Designing a nanobody against the ribosomal silencing factor RsfS

The nanobody covers a patch of RsfS made of a few strands, the loops beside them and a helical stretch, a surface that mixes aromatic and aliphatic side chains with charged ones. The target protein comes from Saprospirales. Every structure and binding effect here is a model's plausible guess, computed rather than measured.

Target sequence: MFESLSFNETIVESIREIKGKDIVLIDLRELHDRPTEFFIICSGDSHTQIKAIAENIHRRVKEFREELPYAVEGKEQSKWILMDYFSTVVHVFHPESREFYELEELWSDGRVKEYENED

Starting nanobody: QVQLVESGGGLVQAGDSLRLSCAASGRTFIFQGRGWFRQALGKEREFVAVIDWPGTNTYYTDSVKGRFTISRDNAKNTVYLQMNSLKPEDTAVYYCARLKDLPLEGIESPEEYDYWGQGTQVTVSS

Co-folded model of the target and the binder:
């Protein structure tokens, strides 16, 4: 399954494996002021789950794409973990932080793809 | 190689305005908060202002509220401090710094920042 996935799809499936929720991809490539090409945004319900999601993304992307993040930030508090893969930046939020920072509204001019949650 | 460079300081009179710039090189500065501290002669470095990386949340120390505005331009990897209605007590070396964590928490403590610029002198005469 993972071997046939794109880079971004590998990240999305890694989030799903840990039951990350409300997964959104924002395609920023048409925006002049874009900080990167893609955002992938998701939520975890606890600090433990947020860390586990980030760890699984790291593991699966290394395993199937042989890529490491350029930077990973926010792991200590695990309210918002950012994983910078250059063209794609992953955001793993606690729901309260996600609502507070409103990244999706700030970048609402991008092309948005929503993924269904797994039960 | 130092990655944060402040500019825009100088000698001005009370009531004047100045705009400080904090230019960063390197991707590690785009996705984190950036703040300004200042240090007057013989005093400890004190918090002035901070902005998160999306540019939507800002905080200011009380003494500059309403006079100073922090902003950022992520395309230029630069943060600005617009300082209006300057007072002699604003005289200090102004330092730009990068916040270690993503949420704006613990923002007044210098220990929460892991990169510092060299500083730029602002002198306000009466």
């Amino acid at each position: 399954m993972f071997e046939s996935l794109s880079f971004n799809e590998t990240i999305v499936e890694s989030i799903r494996e840990i039951k990350g929720k409300d997964i959104v991809l924002i395609d920023l490539r048409e925006l002049h002021d874009r900080p990167t090409e893609f955002f992938i945004i998701c939520s975890g319900d606890s600090h433990t789950q947020i860390k586990a999601i980030a760890e699984n993304i790291h593991r699966r992307v290394k395993e199937f794409r042989e890529e490491l993040p350029y930077a990973v930030e926010g792991k200590e508090q695990s309210k918002w973990i950012l994983m910078d893969y250059f063209s794609t930046v992953v955001h793993v939020f606690h729901p309260e932080s996600r609502e507070f920072y409103e990244l999706e509204e700030l970048w609402s001019d991008g092309r948005v793809k929503e993924y269904e949650n797994e039960d | 190689q130092v990655q944060l460079v402040e500019s825009g300081g100088g000698l001005v009179q009370a009531g004047d305005s100045l705009r400080l710039s904090c230019a960063a090189s390197g991707r590690t500065f785009i996705f984190q908060g950036r703040g300004w501290f200042r240090q007057a002669l013989g005093k400890e470095r004190e918090f002035v202002a901070v902005i998160d990386w999306p540019g939507t949340n800002t905080y200011y120390t009380d003494s500059v509220k309403g006079r100073f505005t922090i902003s950022r331009d992520n395309a230029k990897n630069t943060v600005y401090l617009q300082m209006n209605s300057l007072k002699p007590e604003d005289t200090a070396v102004y330092y730009c710094a990068r916040l270690k964590d993503l949420p704006l928490e613990g923002i007044e403590s210098p220990e929460e920042y892991d990169y510092w610029g060299q500083g730029t002198q602002v002198t306000v005469s009466s």

Residues are numbered sequentially along each chain, not by an antibody scheme, and all mutations are in the nanobody.

The first variant combines T28L in CDR1, W53F in CDR2 and K100L in CDR3. T28 rests on target Y70, W53 lies against target F39, W80, H91 and L103, and K100 grazes target E73. What is the predicted binding outcome? A large reduction, with no reliable pose. Shrinking the well-surrounded tryptophan may cost packing, but the three mutations cannot be judged separately. The starting design stays.

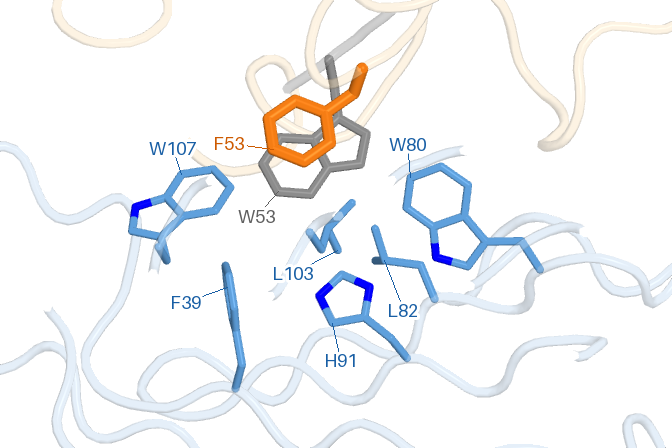
W53F among target F39, W80, H91 and L103, with the old side chain gray, the new one orange and target residues blue. Each close-up shows one of several predicted models, with close polar atoms joined by dashes; a bond that most other predictions lack is treated as absent in the text.

Binder R27, in CDR1, packs against target Y70, D84 and F86, forms a salt bridge with D84 and hydrogen bonds to the F86 backbone. Can R27E be regarded as beneficial? No, it is predicted to be detrimental, and is dropped. The model cannot place this variant with confidence. Glutamate presumably forfeits both polar interactions and brings a negative charge toward D84.

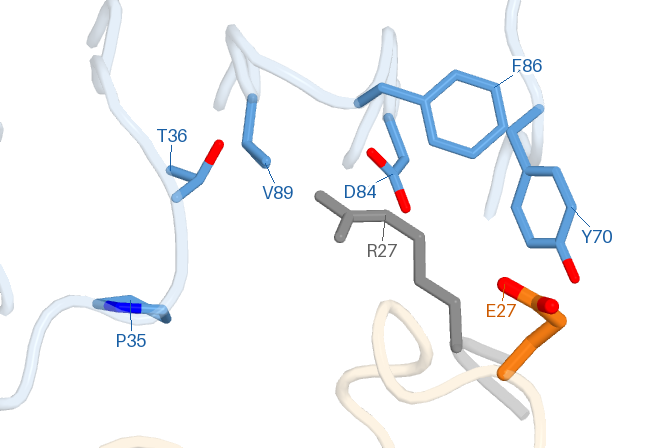
R27E with target Y70, D84 and F86.

Also in CDR1, Q32 touches target E73 and hydrogen bonds to it. Does Q32L sacrifice binding strength? No, predicted strength improves, making this the best design so far. Leucine still packs on E73, though the hydrogen bond goes and binder D101 stops packing on target Q77. Perhaps covering the glutamate's carbon chain is worth more than a bond that must compete with water.

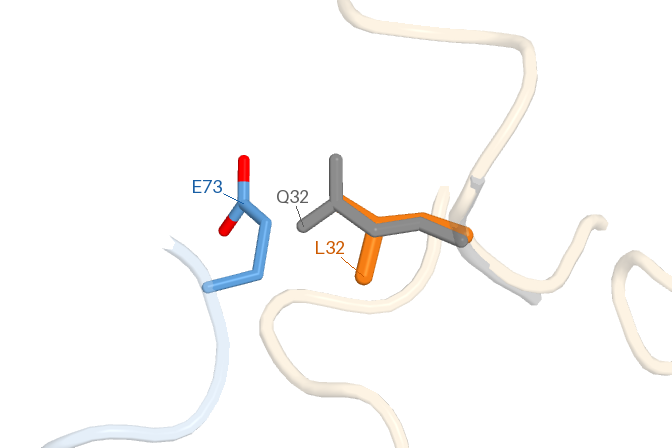
Q32L beside target E73.

In CDR3, binder P103 only brushes target Q77 and Y101. What does P103N do to predicted binding? There is no meaningful shift, so proline stays. Asparagine gains a hydrogen bond to Q77, which may merely repay the cost of displacing water.

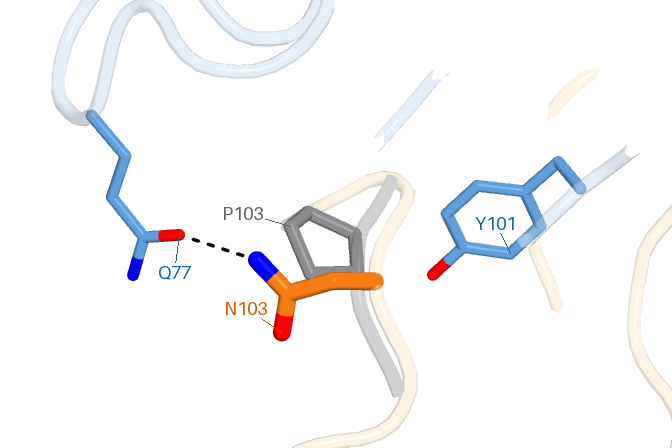
P103N with target Q77 and Y101.

Would P103D, replacing the same lightly touching proline, help engage the target? No, it is computed to be inconsequential, and is not kept. Aspartate also just skims target Q77 and Y101, probably leaving its charge in solvent.

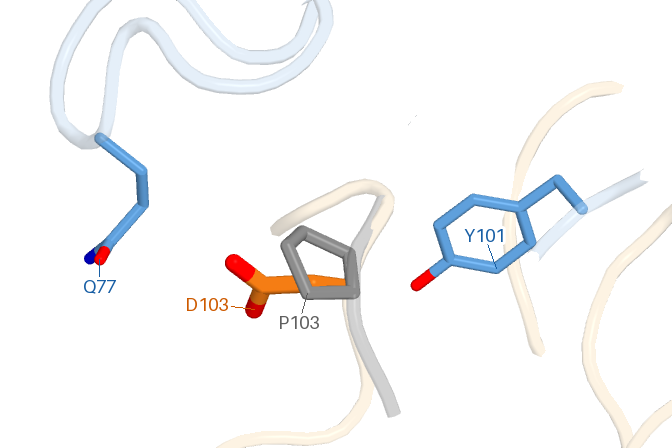
P103D with target Q77 and Y101.

Next door, binder L102 sits against target E73, W80 and L82. Does L102F give up binding strength? Yes, the model expects a loss, and leucine stays. Phenylalanine reaches the same residues, but binder E105 loses its salt bridge to target K79. The bulkier ring may push the loop out of position.

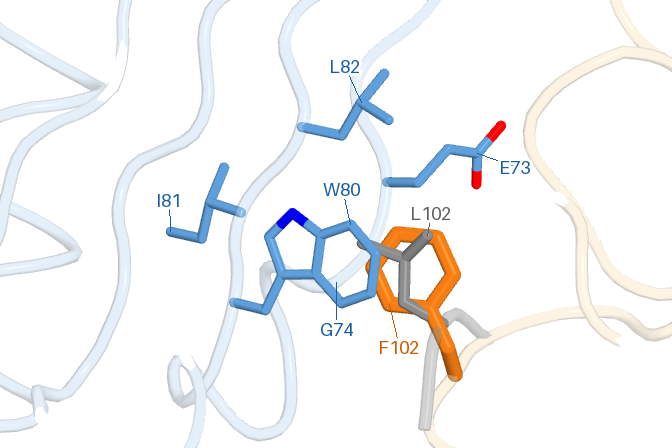
L102F with target E73, W80 and L82.

Back in CDR1, T28 leans on target Y70. What is the expected outcome of T28D? An improvement, and it joins Q32L in the best design so far. Aspartate keeps the packing and adds a hydrogen bond to Y70. A carboxylate is a good partner for a tyrosine hydroxyl, which likely explains the gain.

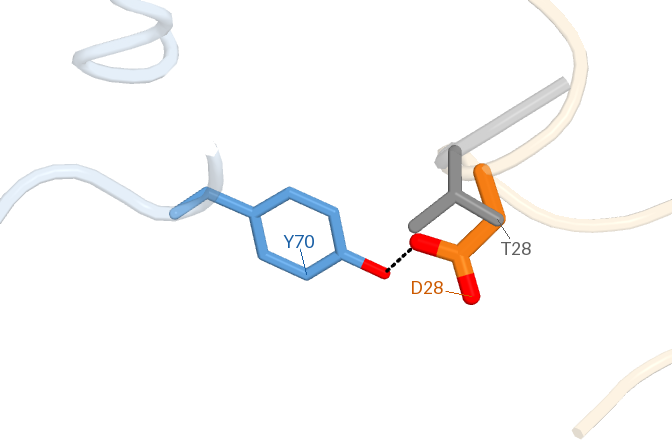
T28D beside target Y70.

Consider binder L102 again, with its contacts to target E73, W80 and L82. Is L102P beneficial? No, it is predicted to be detrimental, and is set aside. Proline keeps E73 and W80 but falls short of L82, while binder W53 loses target L82 and H91. Binder D101 now packs on target G74 and Q77 and hydrogen bonds to Q77. In this setting, those gains apparently do not offset the lost packing.

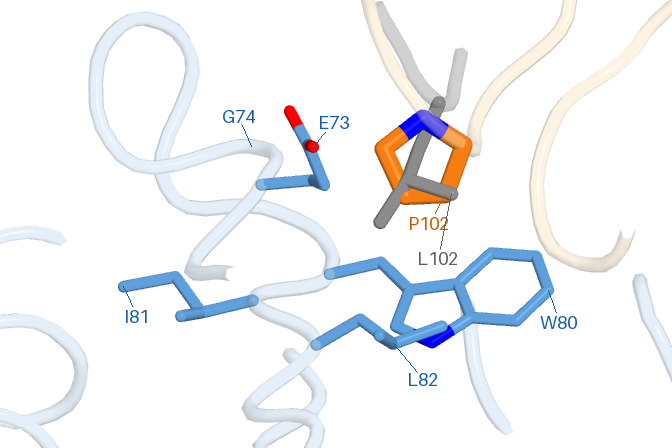
L102P with target E73, W80 and L82.

Binder P103 now packs against target Q77. Does P103A cost binding strength? No, predicted strength is preserved, but without a gain the mutation is not adopted. Alanine makes only faint contact with target Y101, and binder D101 loses a hydrogen bond to the target G74 backbone. Neither this bond nor the Q77 packing seems essential.

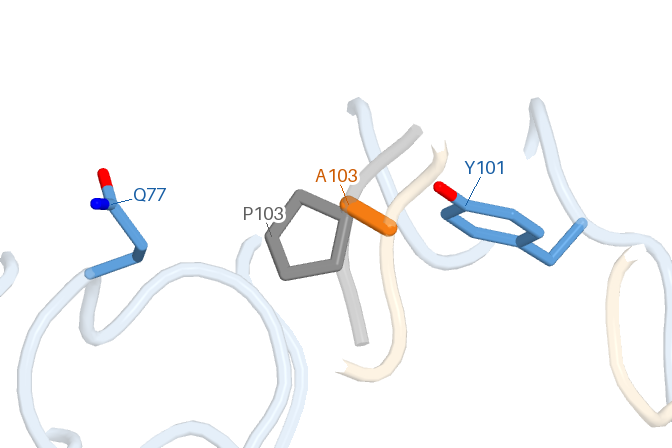
P103A with target Q77 and Y101.

Now take Y59N, D101N and L102P together. Y59, in CDR2, grazes target F100. D101 hydrogen bonds to the target G74 backbone but lies near the like charge of target E76, and L102 contacts target E73, W80 and L82. What is the predicted outcome? An improvement, and all three enter the best design so far. N59 has no lasting target contact, N101 packs on G74 and Q77, and P102 on E73 and W80. Binder P54 trades target L103 for L106, binder N57 gains target Y101, binder P103 gains target W80, and binder W53 loses target H91.

Since L102P alone was unfavorable, one or both companions must change the balance. Relief of repulsion from E76 is a plausible reason, but no variant isolates D101N.

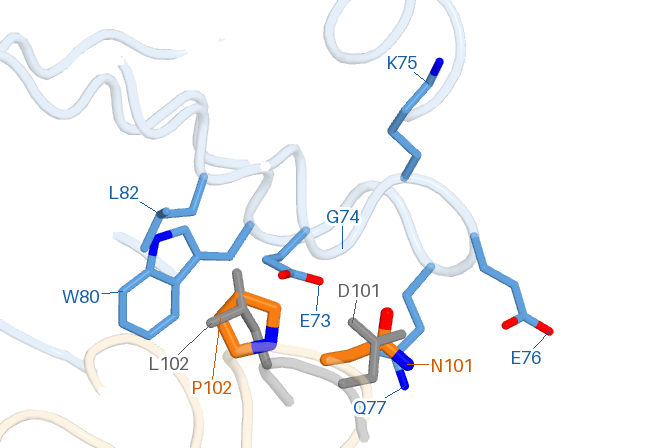
L102P and D101N with target E73, G74, E76, Q77, W80 and L82.

Binder R27 still holds target Y70, D84 and F86 through packing, a salt bridge and a backbone hydrogen bond. Can R27W be considered beneficial? No, it is predicted to be strongly detrimental, with no trustworthy pose, and arginine stays. Tryptophan offers ample surface but no charge. Together with R27E, this suggests that the site needs arginine's reach and its pairing with D84.

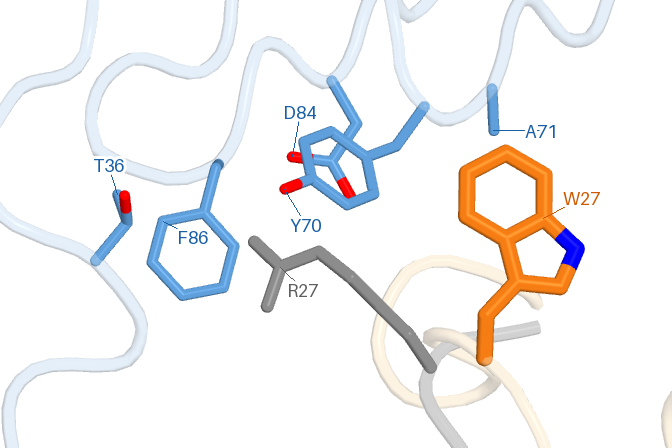
R27W with target Y70, D84 and F86.

Farther along CDR3, binder E112 hydrogen bonds to target Q77. Does E112S sacrifice strength? Yes, predicted strength falls sharply, and glutamate is retained. No dependable pose emerges. Serine is probably too short to reach Q77, though one bond hardly explains so large a loss, and E112 may also support the loop's shape.

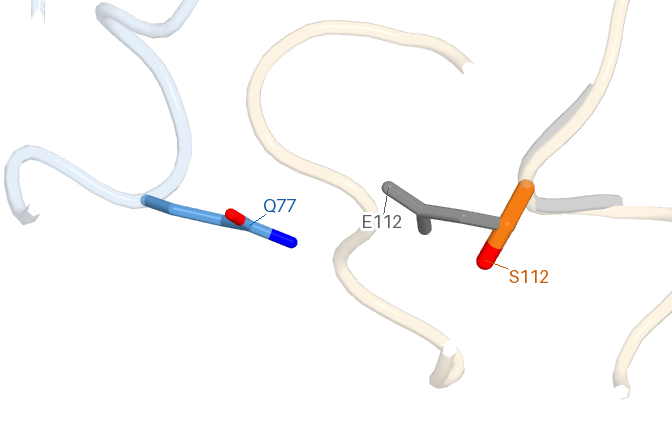
E112S near target Q77, with the variant laid onto the earlier design's pose.

In the remodelled CDR3, binder P103 packs on target W80 and Y101. What is the computed outcome of P103A here? An improvement, carried into the best design so far. Alanine keeps Y101, binder E105 gains packing on target Q77, and binder P54 loses target L106. The same mutation was neutral earlier. With proline now at binder position 102, removing the adjacent one may let the loop settle better.

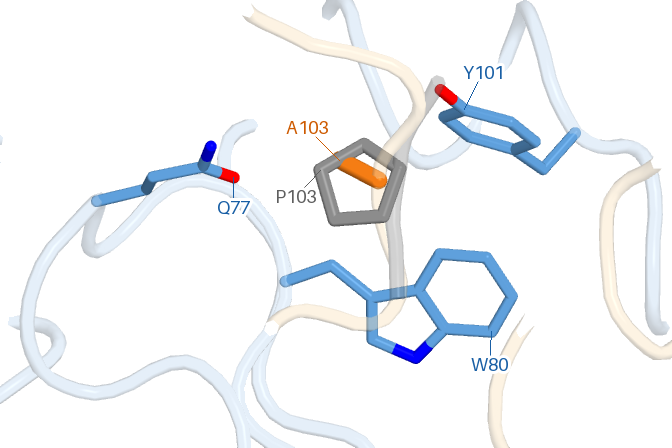
P103A with target Q77, W80 and Y101.

R98E, N101S and E112D all fall in CDR3. R98 is in slight contact with target E73, N101 packs on target G74 and Q77, and E112 hydrogen bonds to Q77. Is this combination beneficial? No, it is predicted to be very detrimental, and is discarded. E98 and D112 make no stable target contact and S101 only brushes Q77, although binder P102 gains target L82. A looser hold on Q77 would fit the E112S result, but the charge reversal near E73 could also contribute.

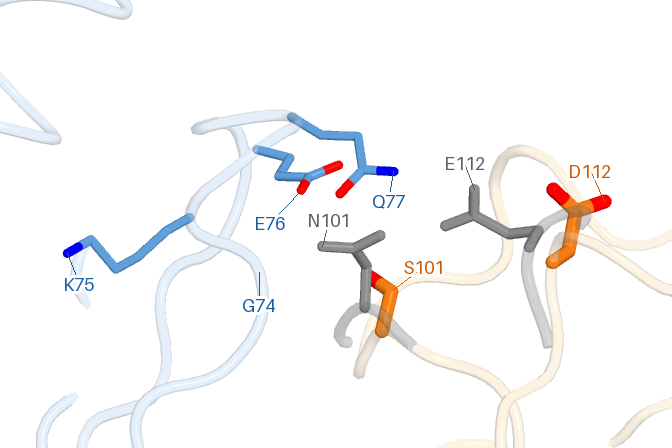
N101S and E112D with target G74, K75, E76 and Q77.

Binder L104 uses its backbone to hydrogen bond to target Y101. Does L104M sacrifice binding strength? No, the model finds it preserved, and leucine stays. Methionine makes the same bond, probably because a main-chain contact depends little on the side chain.

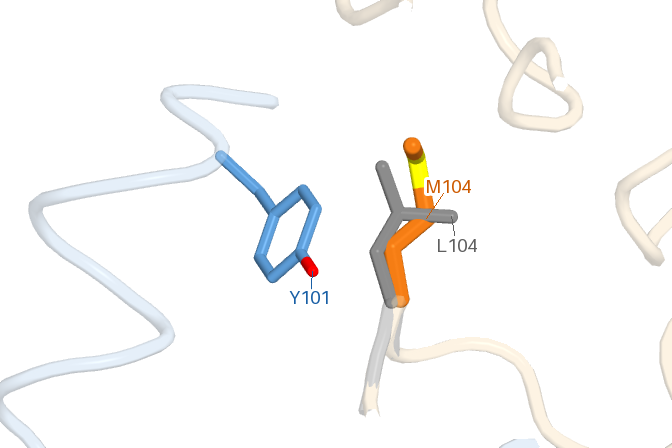
L104M beside target Y101.

The best design overall carries T28D, Q32L, Y59N, D101N, L102P and P103A. It has a confidently modelled interface and is predicted to bind far better than the start.

Final nanobody: QVQLVESGGGLVQAGDSLRLSCAASGRDFIFLGRGWFRQALGKEREFVAVIDWPGTNTNYTDSVKGRFTISRDNAKNTVYLQMNSLKPEDTAVYYCARLKNPALEGIESPEEYDYWGQGTQVTVSS

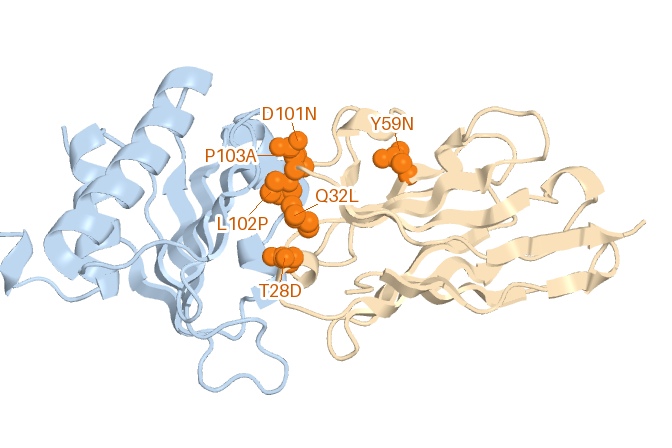
The final complex, with the target pale blue, the nanobody pale orange and side chains that differ from the start as orange spheres.

What does this target want from a binder? In CDR1, the predictions favor arginine at 27 facing target D84, aspartate at 28 bonding to target Y70, and leucine at 32 against target E73. Binder F31 covers target P35, L82, D84 and V89, and binder W53 ends up against target W80 and W107. Both offer aromatic surface to largely nonpolar sites, though neither is tested alone.

In CDR3, the predictions favor neutral asparagine at 101, proline at 102 and alanine at 103 as a set, along with a full-length glutamate at 112 reaching target Q77. Binder E105 pairs with target K79, and position 104 accepts leucine or methionine. The modelled outcomes argue against replacing R27, shortening E112, placing a bulky ring at 102, or introducing proline there without its companion mutations.